The target was a bacterial ATP-dependent zinc protease.

Target sequence: MTGRKRQAGVELEAADLPVVGWREWVRLPDLCRPYIKAKIDTGARTSALHAHDMLIYTENGVEMVRFTIHPRQRNEEKAITITAPVIDHRHVRSSHGKTTFRPVILTTLELLGQRLPIELTLVGRHSMKFRMLIGRQALRGRFLVNTGESYLSGRLPRRTPAAREQSNTNIGEES

Starting nanobody, numbered sequentially along the chain: DVQLQASGGGSVQAGGSLRLSCVASQNNFEYTPFGWYRQVPGSQRERVALITQTIALYAGSVEGRFTISRDNAKNSIYLQMNNLKPEDSAVYYCRAFADDEYWGQGTQVTVSS

Every gain, loss and tie described here is a computational estimate, as is every structure.

The first mutant had alanine in place of Thr52, a CDR2 residue that rested against the target's Leu106. It was a better predicted binder and became the baseline. Ala52 still reached Leu106, which suggests that a methyl group was enough here and that threonine's hydroxyl added nothing useful beside a hydrophobic side chain.

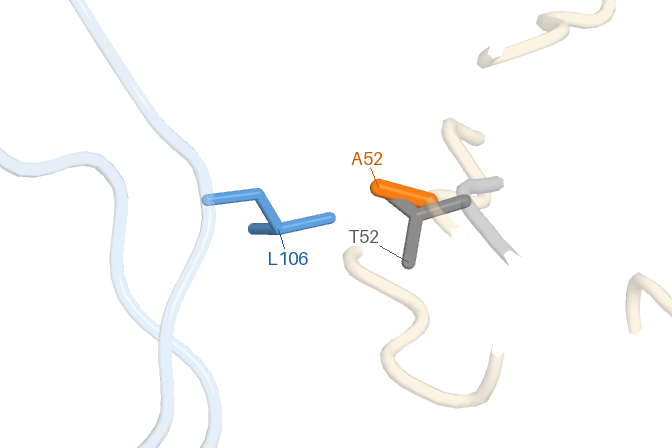
Alanine in place of Thr52 beside the target's Leu106, with the old side chain gray, the new one orange and target residues blue. Each close-up shows one of several predicted models, with close polar atoms joined by dashes; the text counts only contacts that most of the models share.

Next came isoleucine in place of Leu57 in CDR2 and valine in place of Ala98 in CDR3. Leu57 had lain against the target's Leu106, Pro117 and Glu119, while Ala98 only grazed its Gly61, Val62 and Glu63. Predicted binding was about the same, so the baseline stayed. Ile57 kept Leu106 and exchanged the other partners for Ile118, Val98 met Gly61, and the binder's Asp99 gained a hydrogen bond to the target's Thr58. These gains and losses may have balanced.

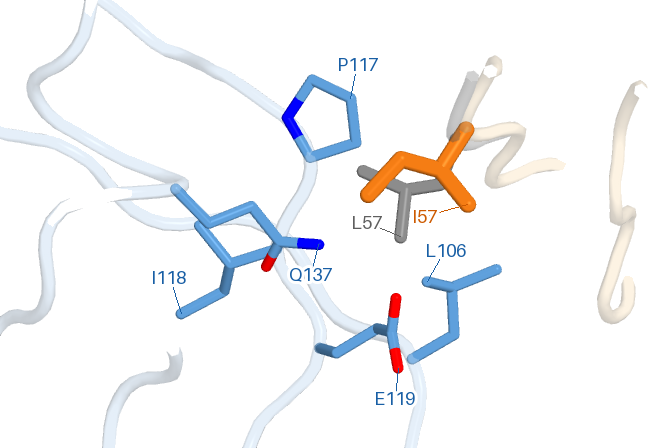
Isoleucine in place of Leu57, with the target's Leu106, Pro117, Ile118 and Glu119.

Three CDR2 mutations went in together: threonine in place of Ala52, lysine in place of Ile55 and proline in place of Ala56. Ala52 had touched the target's Leu106, Ile55 had covered Leu106, Thr107 and Pro117, and Ala56 had brushed Pro117. This was a far poorer predicted binder, with no reliable docking. The starting design had accommodated Thr52, so the likelier causes were a charge on a largely nonpolar patch or a proline constraining the backbone.

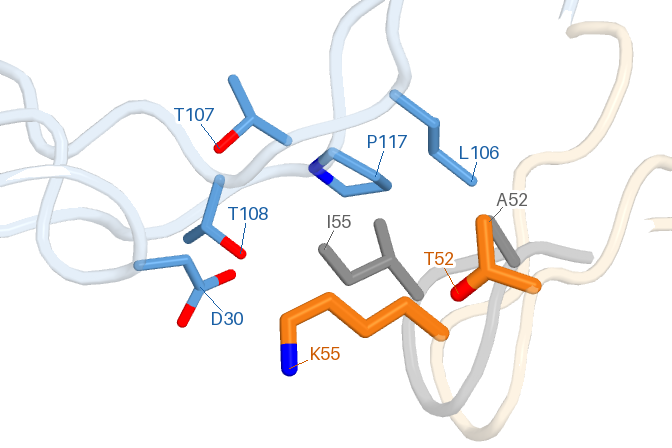
Lysine in place of Ile55 and threonine in place of Ala52, near the target's Leu106, Thr107 and Pro117.

Another mutant carried histidine in place of Asn28 and tyrosine in place of Pro33, both in CDR1, plus histidine in place of Leu57. Asn28 had hydrogen-bonded to the backbone of the target's Asn60, Pro33 had sat against Pro85 and Ile87, and Leu57 against Leu106, Pro117 and Glu119. It was predicted to bind much more weakly, and its position on the target was uncertain. Aromatic rings may have fitted these sites badly, but no single mutation could be blamed.

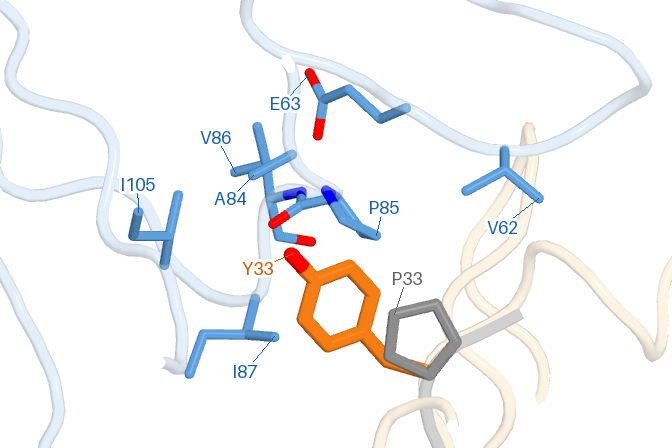
Tyrosine in place of Pro33, overlaid on the baseline's pose near the target's Pro85, Val86 and Ile87.

Valine in place of Leu50 was paired with asparagine in place of Ile55, both in CDR2. Leu50 had only skimmed the target's Ile87, Leu106 and Glu119, whereas Ile55 lay on Leu106, Thr107 and Pro117. The pair gave a much poorer predicted binder that could not be placed with confidence. A shorter side chain and a polar amide plausibly left too little hydrophobic surface facing Leu106.

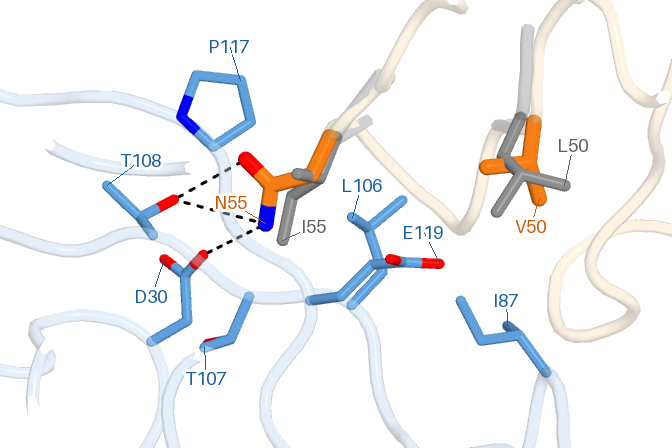
Asparagine in place of Ile55 and valine in place of Leu50, with the target's Ile87, Leu106, Thr107 and Pro117.

Then came methionine in place of Ile55 and phenylalanine in place of Leu57. Both old residues had touched the target's Leu106 and Pro117, with Ile55 also reaching Thr107 and Leu57 reaching Glu119. The mutant was predicted to bind far more weakly and had no dependable pose. Both replacements were hydrophobic, so shape probably mattered as well as greasiness.

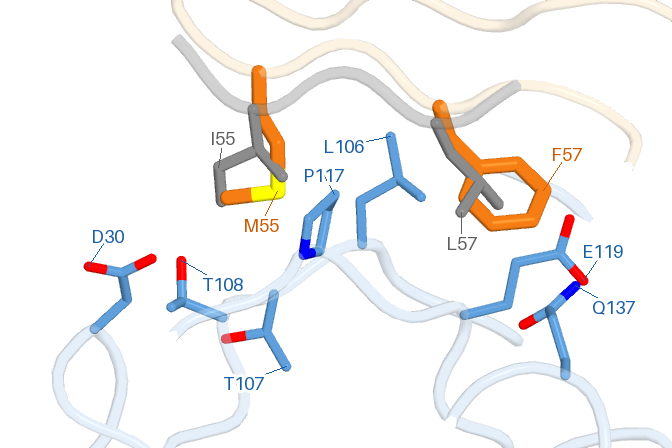
Methionine in place of Ile55 and phenylalanine in place of Leu57, around the target's Leu106, Thr107, Pro117 and Glu119.

The following mutant had leucine in place of Tyr31 in CDR1 and leucine in place of Ile55. Tyr31 had made only glancing contact with the target's Val62 and Pro85, and Ile55 had covered Leu106, Thr107 and Pro117. Predicted to bind much more tightly, this became the baseline. Leu31 settled against Val62, Leu55 kept Leu106 and Thr107, and the binder's Gln26 gained a hydrogen bond to the target's Gly61 backbone. A closer fit of CDR1 was a plausible explanation, though the two leucines were not tested separately.

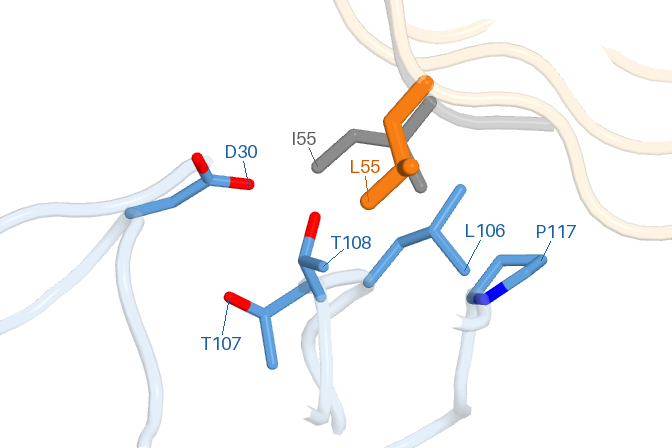
Leucine in place of Ile55, with the target's Leu106, Thr107 and Pro117.

Aspartate in place of Leu55 was tried with isoleucine in place of Ala98. Leu55 had rested on the target's Leu106 and Thr107, and Ala98 had lightly touched Gly61 through Glu63. The result was a far poorer predicted binder without a trustworthy pose. Burying a carboxylate against Leu106 would be costly, in keeping with the earlier mutants that were polar at 55, although Ile98 may also have been too bulky.

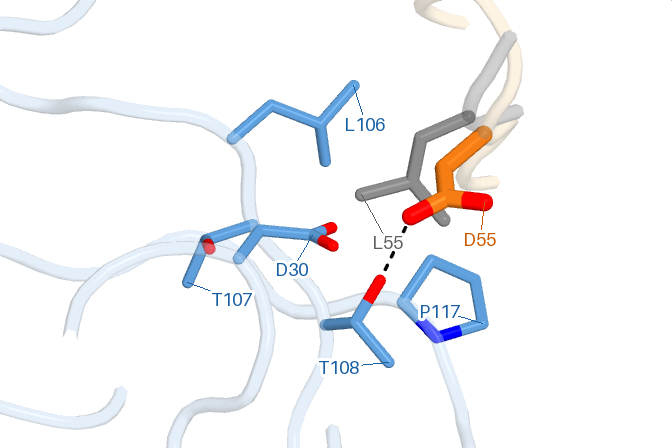
Aspartate in place of Leu55, near the target's Asp30, Leu106 and Thr107.

The next pair was tyrosine in place of Leu57 and, in CDR3, isoleucine in place of Asp99. Leu57 had contacted the target's Leu106, Pro117 and Glu119, and Asp99 had made a main-chain hydrogen bond with Gly61. This mutant was predicted to bind much more weakly. Tyr57 lost Pro117, while Ile99 kept the hydrogen bond and leaned on Thr58 and Gly61. The nanobody shifted, gaining a salt bridge from its Arg47 to the target's Asp88 but losing the Gln26 hydrogen bond and Leu31's contact with Val62. Either substitution might have pushed CDR1 out of position.

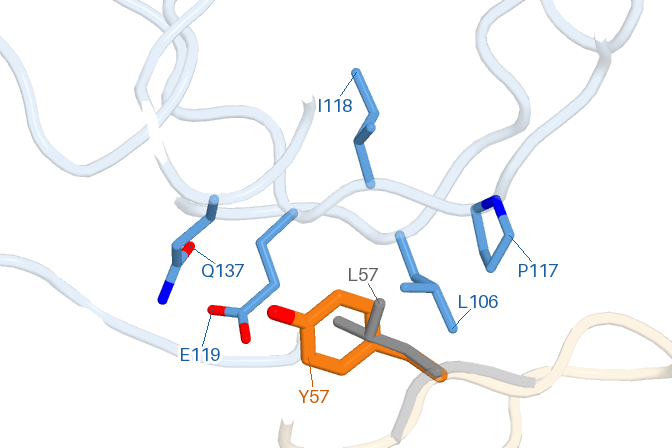
Tyrosine in place of Leu57, with the target's Leu106, Pro117 and Glu119.

One mutant spanned all three loops, with valine in place of Leu31, tyrosine in place of Leu50 and isoleucine in place of Phe97. Leu31 had touched the target's Val62, Leu50 had by now settled on Ile87 and Leu106, and Phe97 had lain on Ile87. It was a much poorer predicted binder. Tyr50 added a hydrogen bond to Glu119 and Ile97 retained Ile87, but Val31 hardly reached Val62. The binder's Asn28 also lost Val62, and Gln26 lost its hydrogen bond. A loosened CDR1 may have outweighed the new bond.

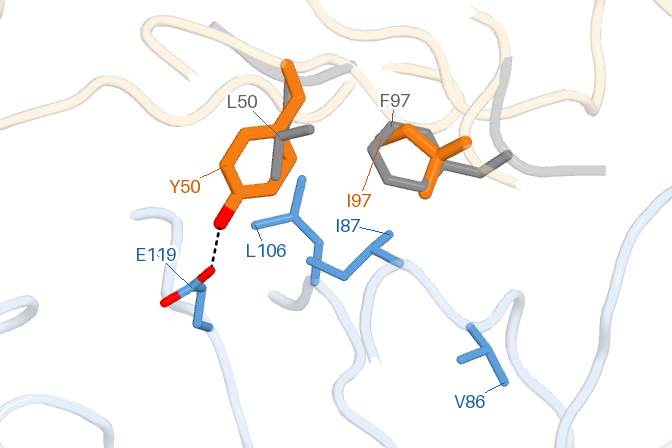
Tyrosine in place of Leu50 and isoleucine in place of Phe97, with the target's Ile87, Leu106 and Glu119.

Aspartate in place of Asn28, arginine in place of Pro33 and isoleucine in place of Leu57 followed. Asn28 had touched the target's Asn60 and Val62, Pro33 its Pro85 and Ile87, and Leu57 its Leu106, Pro117 and Glu119. The combination was predicted to bind far more weakly, with no convincing placement. Ile57 had been tolerated earlier, so suspicion fell on the new CDR1 charges, one near the target's acidic Glu59 and the other facing nonpolar residues.

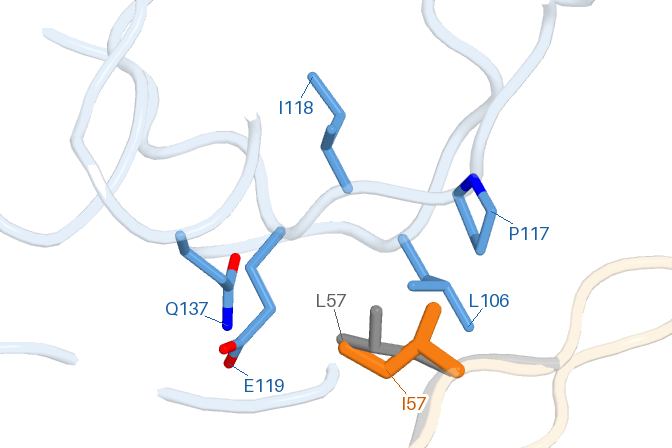
Isoleucine in place of Leu57, superimposed on the baseline's pose beside the target's Leu106, Pro117 and Glu119.

Methionine in place of Leu57 came with alanine in place of Asp99. Leu57 had the same three target partners as before, and Asp99 its main-chain bond to Gly61. Predicted binding was essentially unchanged, and neither mutation was kept. Met57 additionally reached Ile118 and Gln137, while the binder's Gln26 lost its hydrogen bond. Ala99 preserved the bond to Gly61, as expected for an interaction that uses no side-chain atoms.

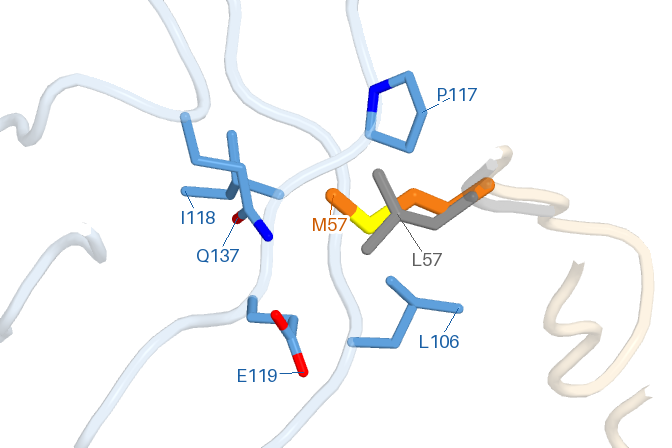
Methionine in place of Leu57, with the target's Leu106, Pro117, Ile118, Glu119 and Gln137.

Another mutant had leucine in place of Gln53 in CDR2, with lysine in place of Phe97 and glycine in place of Asp100 in CDR3. Only Phe97 had made a steady contact, with the target's Ile87. This was a far better predicted binder and took over as the baseline. Leu53 reached the target's Pro85, and Lys97 lay along Val86 and Ile87 while forming a salt bridge with the target's Glu63. Gly100 made no lasting contact. The binder's Asn28 and Arg95 gained hydrogen bonds to the backbones of the target's Glu59 and Ile87 respectively, though its Glu101 came near the like-charged Asp88. Lysine probably suited this site by offering both a hydrocarbon stem and a charged tip, but the credit belonged to the three mutations jointly.

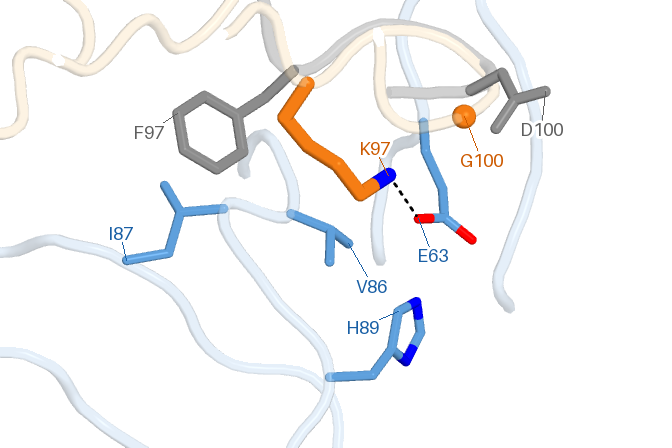
Lysine in place of Phe97 and glycine in place of Asp100, with the target's Glu63, Val86 and Ile87.

A single mutation then put glutamate in place of Lys97, which had paired with the target's Glu63 and touched Val86 and Ile87. The mutant was predicted to bind more weakly. Glu97 kept Ile87 but faced Glu63 with the same charge. The binder's Arg95 lost its hydrogen bond, and Glu101 no longer sat close to the target's Asp88. Turning attraction into repulsion at 97 was the likely cause.

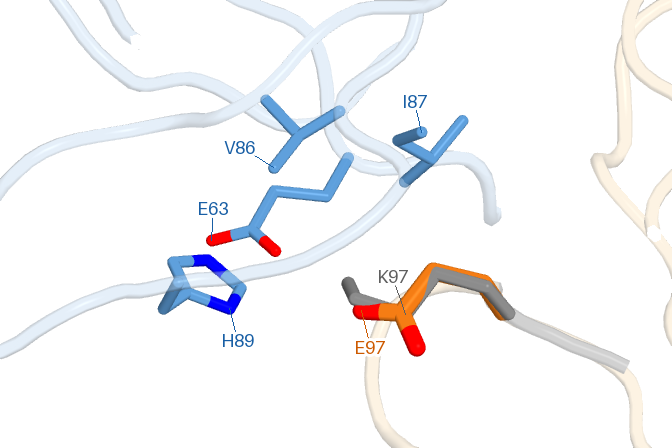
Glutamate in place of Lys97, with the target's Glu63, Val86 and Ile87.

Arginine in place of Lys97 probed the same contacts with the target's Glu63, Val86 and Ile87. It was neither a better nor a poorer predicted binder, and lysine stayed. Arg97 kept the salt bridge and Ile87, lost Val86 and hydrogen-bonded to His89. Together with the glutamate result, this suggested that the positive charge mattered more than which residue carried it.

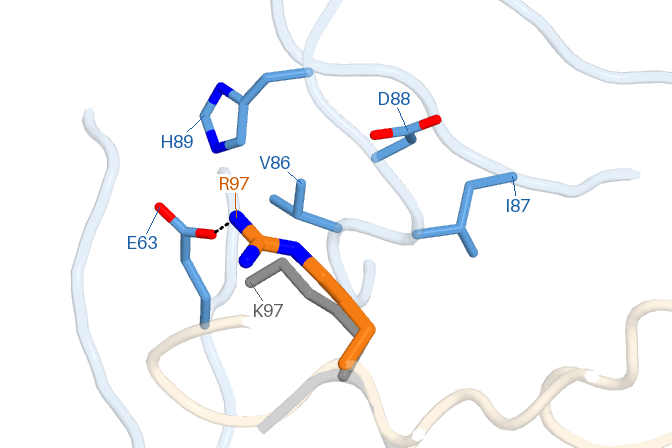
Arginine in place of Lys97, with the target's Glu63, Ile87 and His89.

Isoleucine in place of Leu31 changed a side chain that had rested on the target's Val62. Predicted binding held about level, so leucine was retained. Ile31 touched Val62 too, apparently having the reach that the shorter valine had lacked.

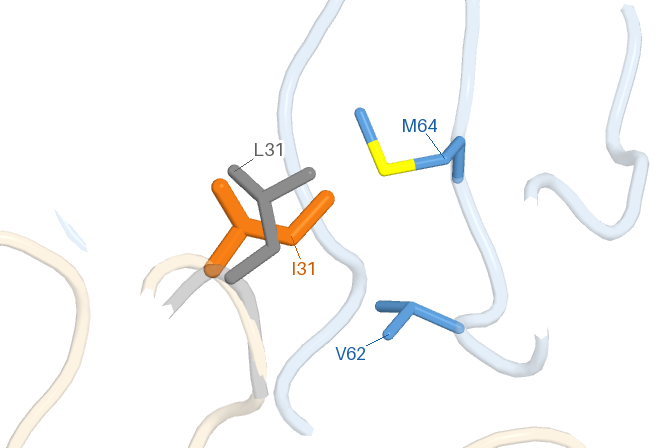
Isoleucine in place of Leu31, with the target's Val62 and Met64.

Methionine in place of Leu31 was combined with glycine in place of Ala98. Leu31 had touched the target's Val62, and Ala98 by now shared a main-chain hydrogen bond with the target's Glu63. The mutant was predicted to bind about as tightly as the baseline and was not adopted. Gly98 kept the bond, and Met31 traded Val62 for Met64 and Pro85, seemingly an equivalent hydrophobic resting place.

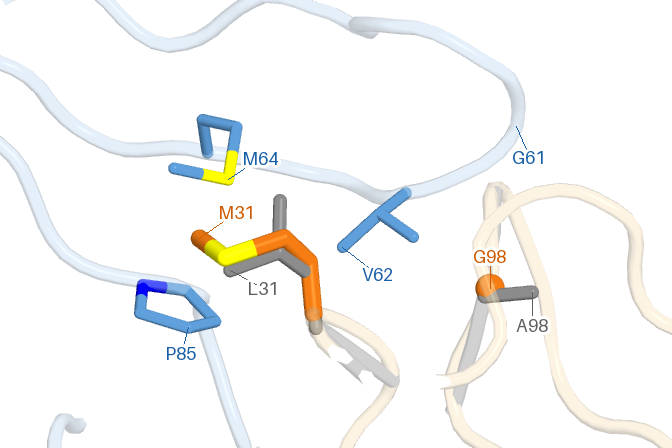
Methionine in place of Leu31 and glycine in place of Ala98, with the target's Val62, Met64 and Pro85.

Phenylalanine in place of Leu55 was tested with serine in place of Asp99. Leu55 had covered the target's Leu106 and Thr107, and Asp99 had bonded to Gly61 through the main chain. This was a poorer predicted binder. Both sets of contacts survived and Phe55 also reached Asp30, so lost contacts did not explain the drop. The ring may have been an awkward fit, but serine could not be ruled out.

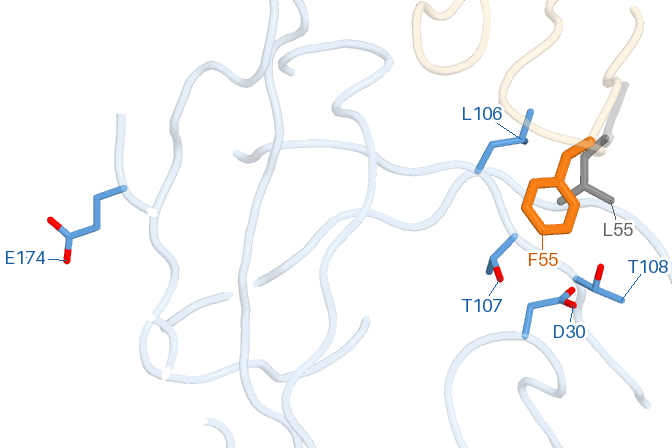
Phenylalanine in place of Leu55, with the target's Asp30, Leu106 and Thr107.

The best design overall was therefore the baseline carrying Leu31, Ala52, Leu53, Leu55, Lys97 and Gly100. It was a far better predicted binder than the starting nanobody, and its interface was modelled with confidence.

Final sequence: DVQLQASGGGSVQAGGSLRLSCVASQNNFELTPFGWYRQVPGSQRERVALIALTLALYAGSVEGRFTISRDNAKNSIYLQMNNLKPEDSAVYYCRAKADGEYWGQGTQVTVSS

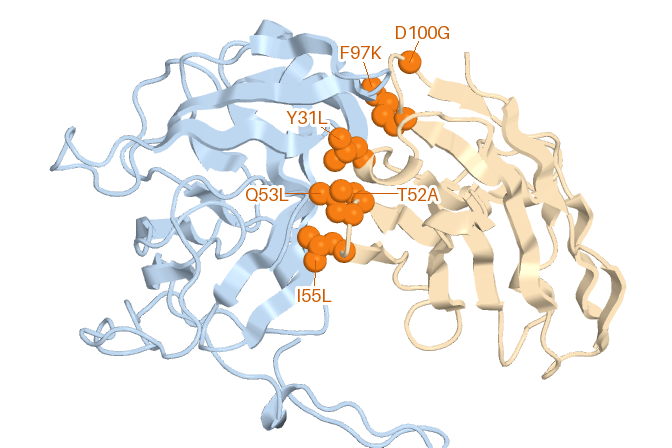
The final complex, with the target pale blue, the binder pale orange and side chains that differ from the start as orange spheres.

The predictions favored covering the target's Leu106 and its neighbors with aliphatic CDR2 residues: alanine at 52 and leucine at 50, 55 and 57, with isoleucine or methionine also tolerated at 57. In CDR1, they favored leucine, isoleucine or methionine at 31, near the target's Val62 and Met64. The binder's Pro33 lay on the target's Pro85 and Ile87, and Leu53 added to the cover on Pro85.

Among polar contacts, the clearest predicted preference was for lysine or arginine at 97, opposite the target's Glu63. Binder positions 98 and 99 bonded through their backbones and accepted glycine and alanine respectively, while Asn28 and Arg95 bonded to the target's backbone. The binder's framework supplied salt bridges from its Arg47 to the target's Glu119 and from its own Glu63 to the target's Arg142, though neither position was varied.

The predictions disfavored a negative charge at 97. They also went against every mutant with a polar or charged residue at 55, an aromatic ring at 55 or 57, or replacements for Asn28 and Pro33, although those mutations always came with others, so the case against each is less certain.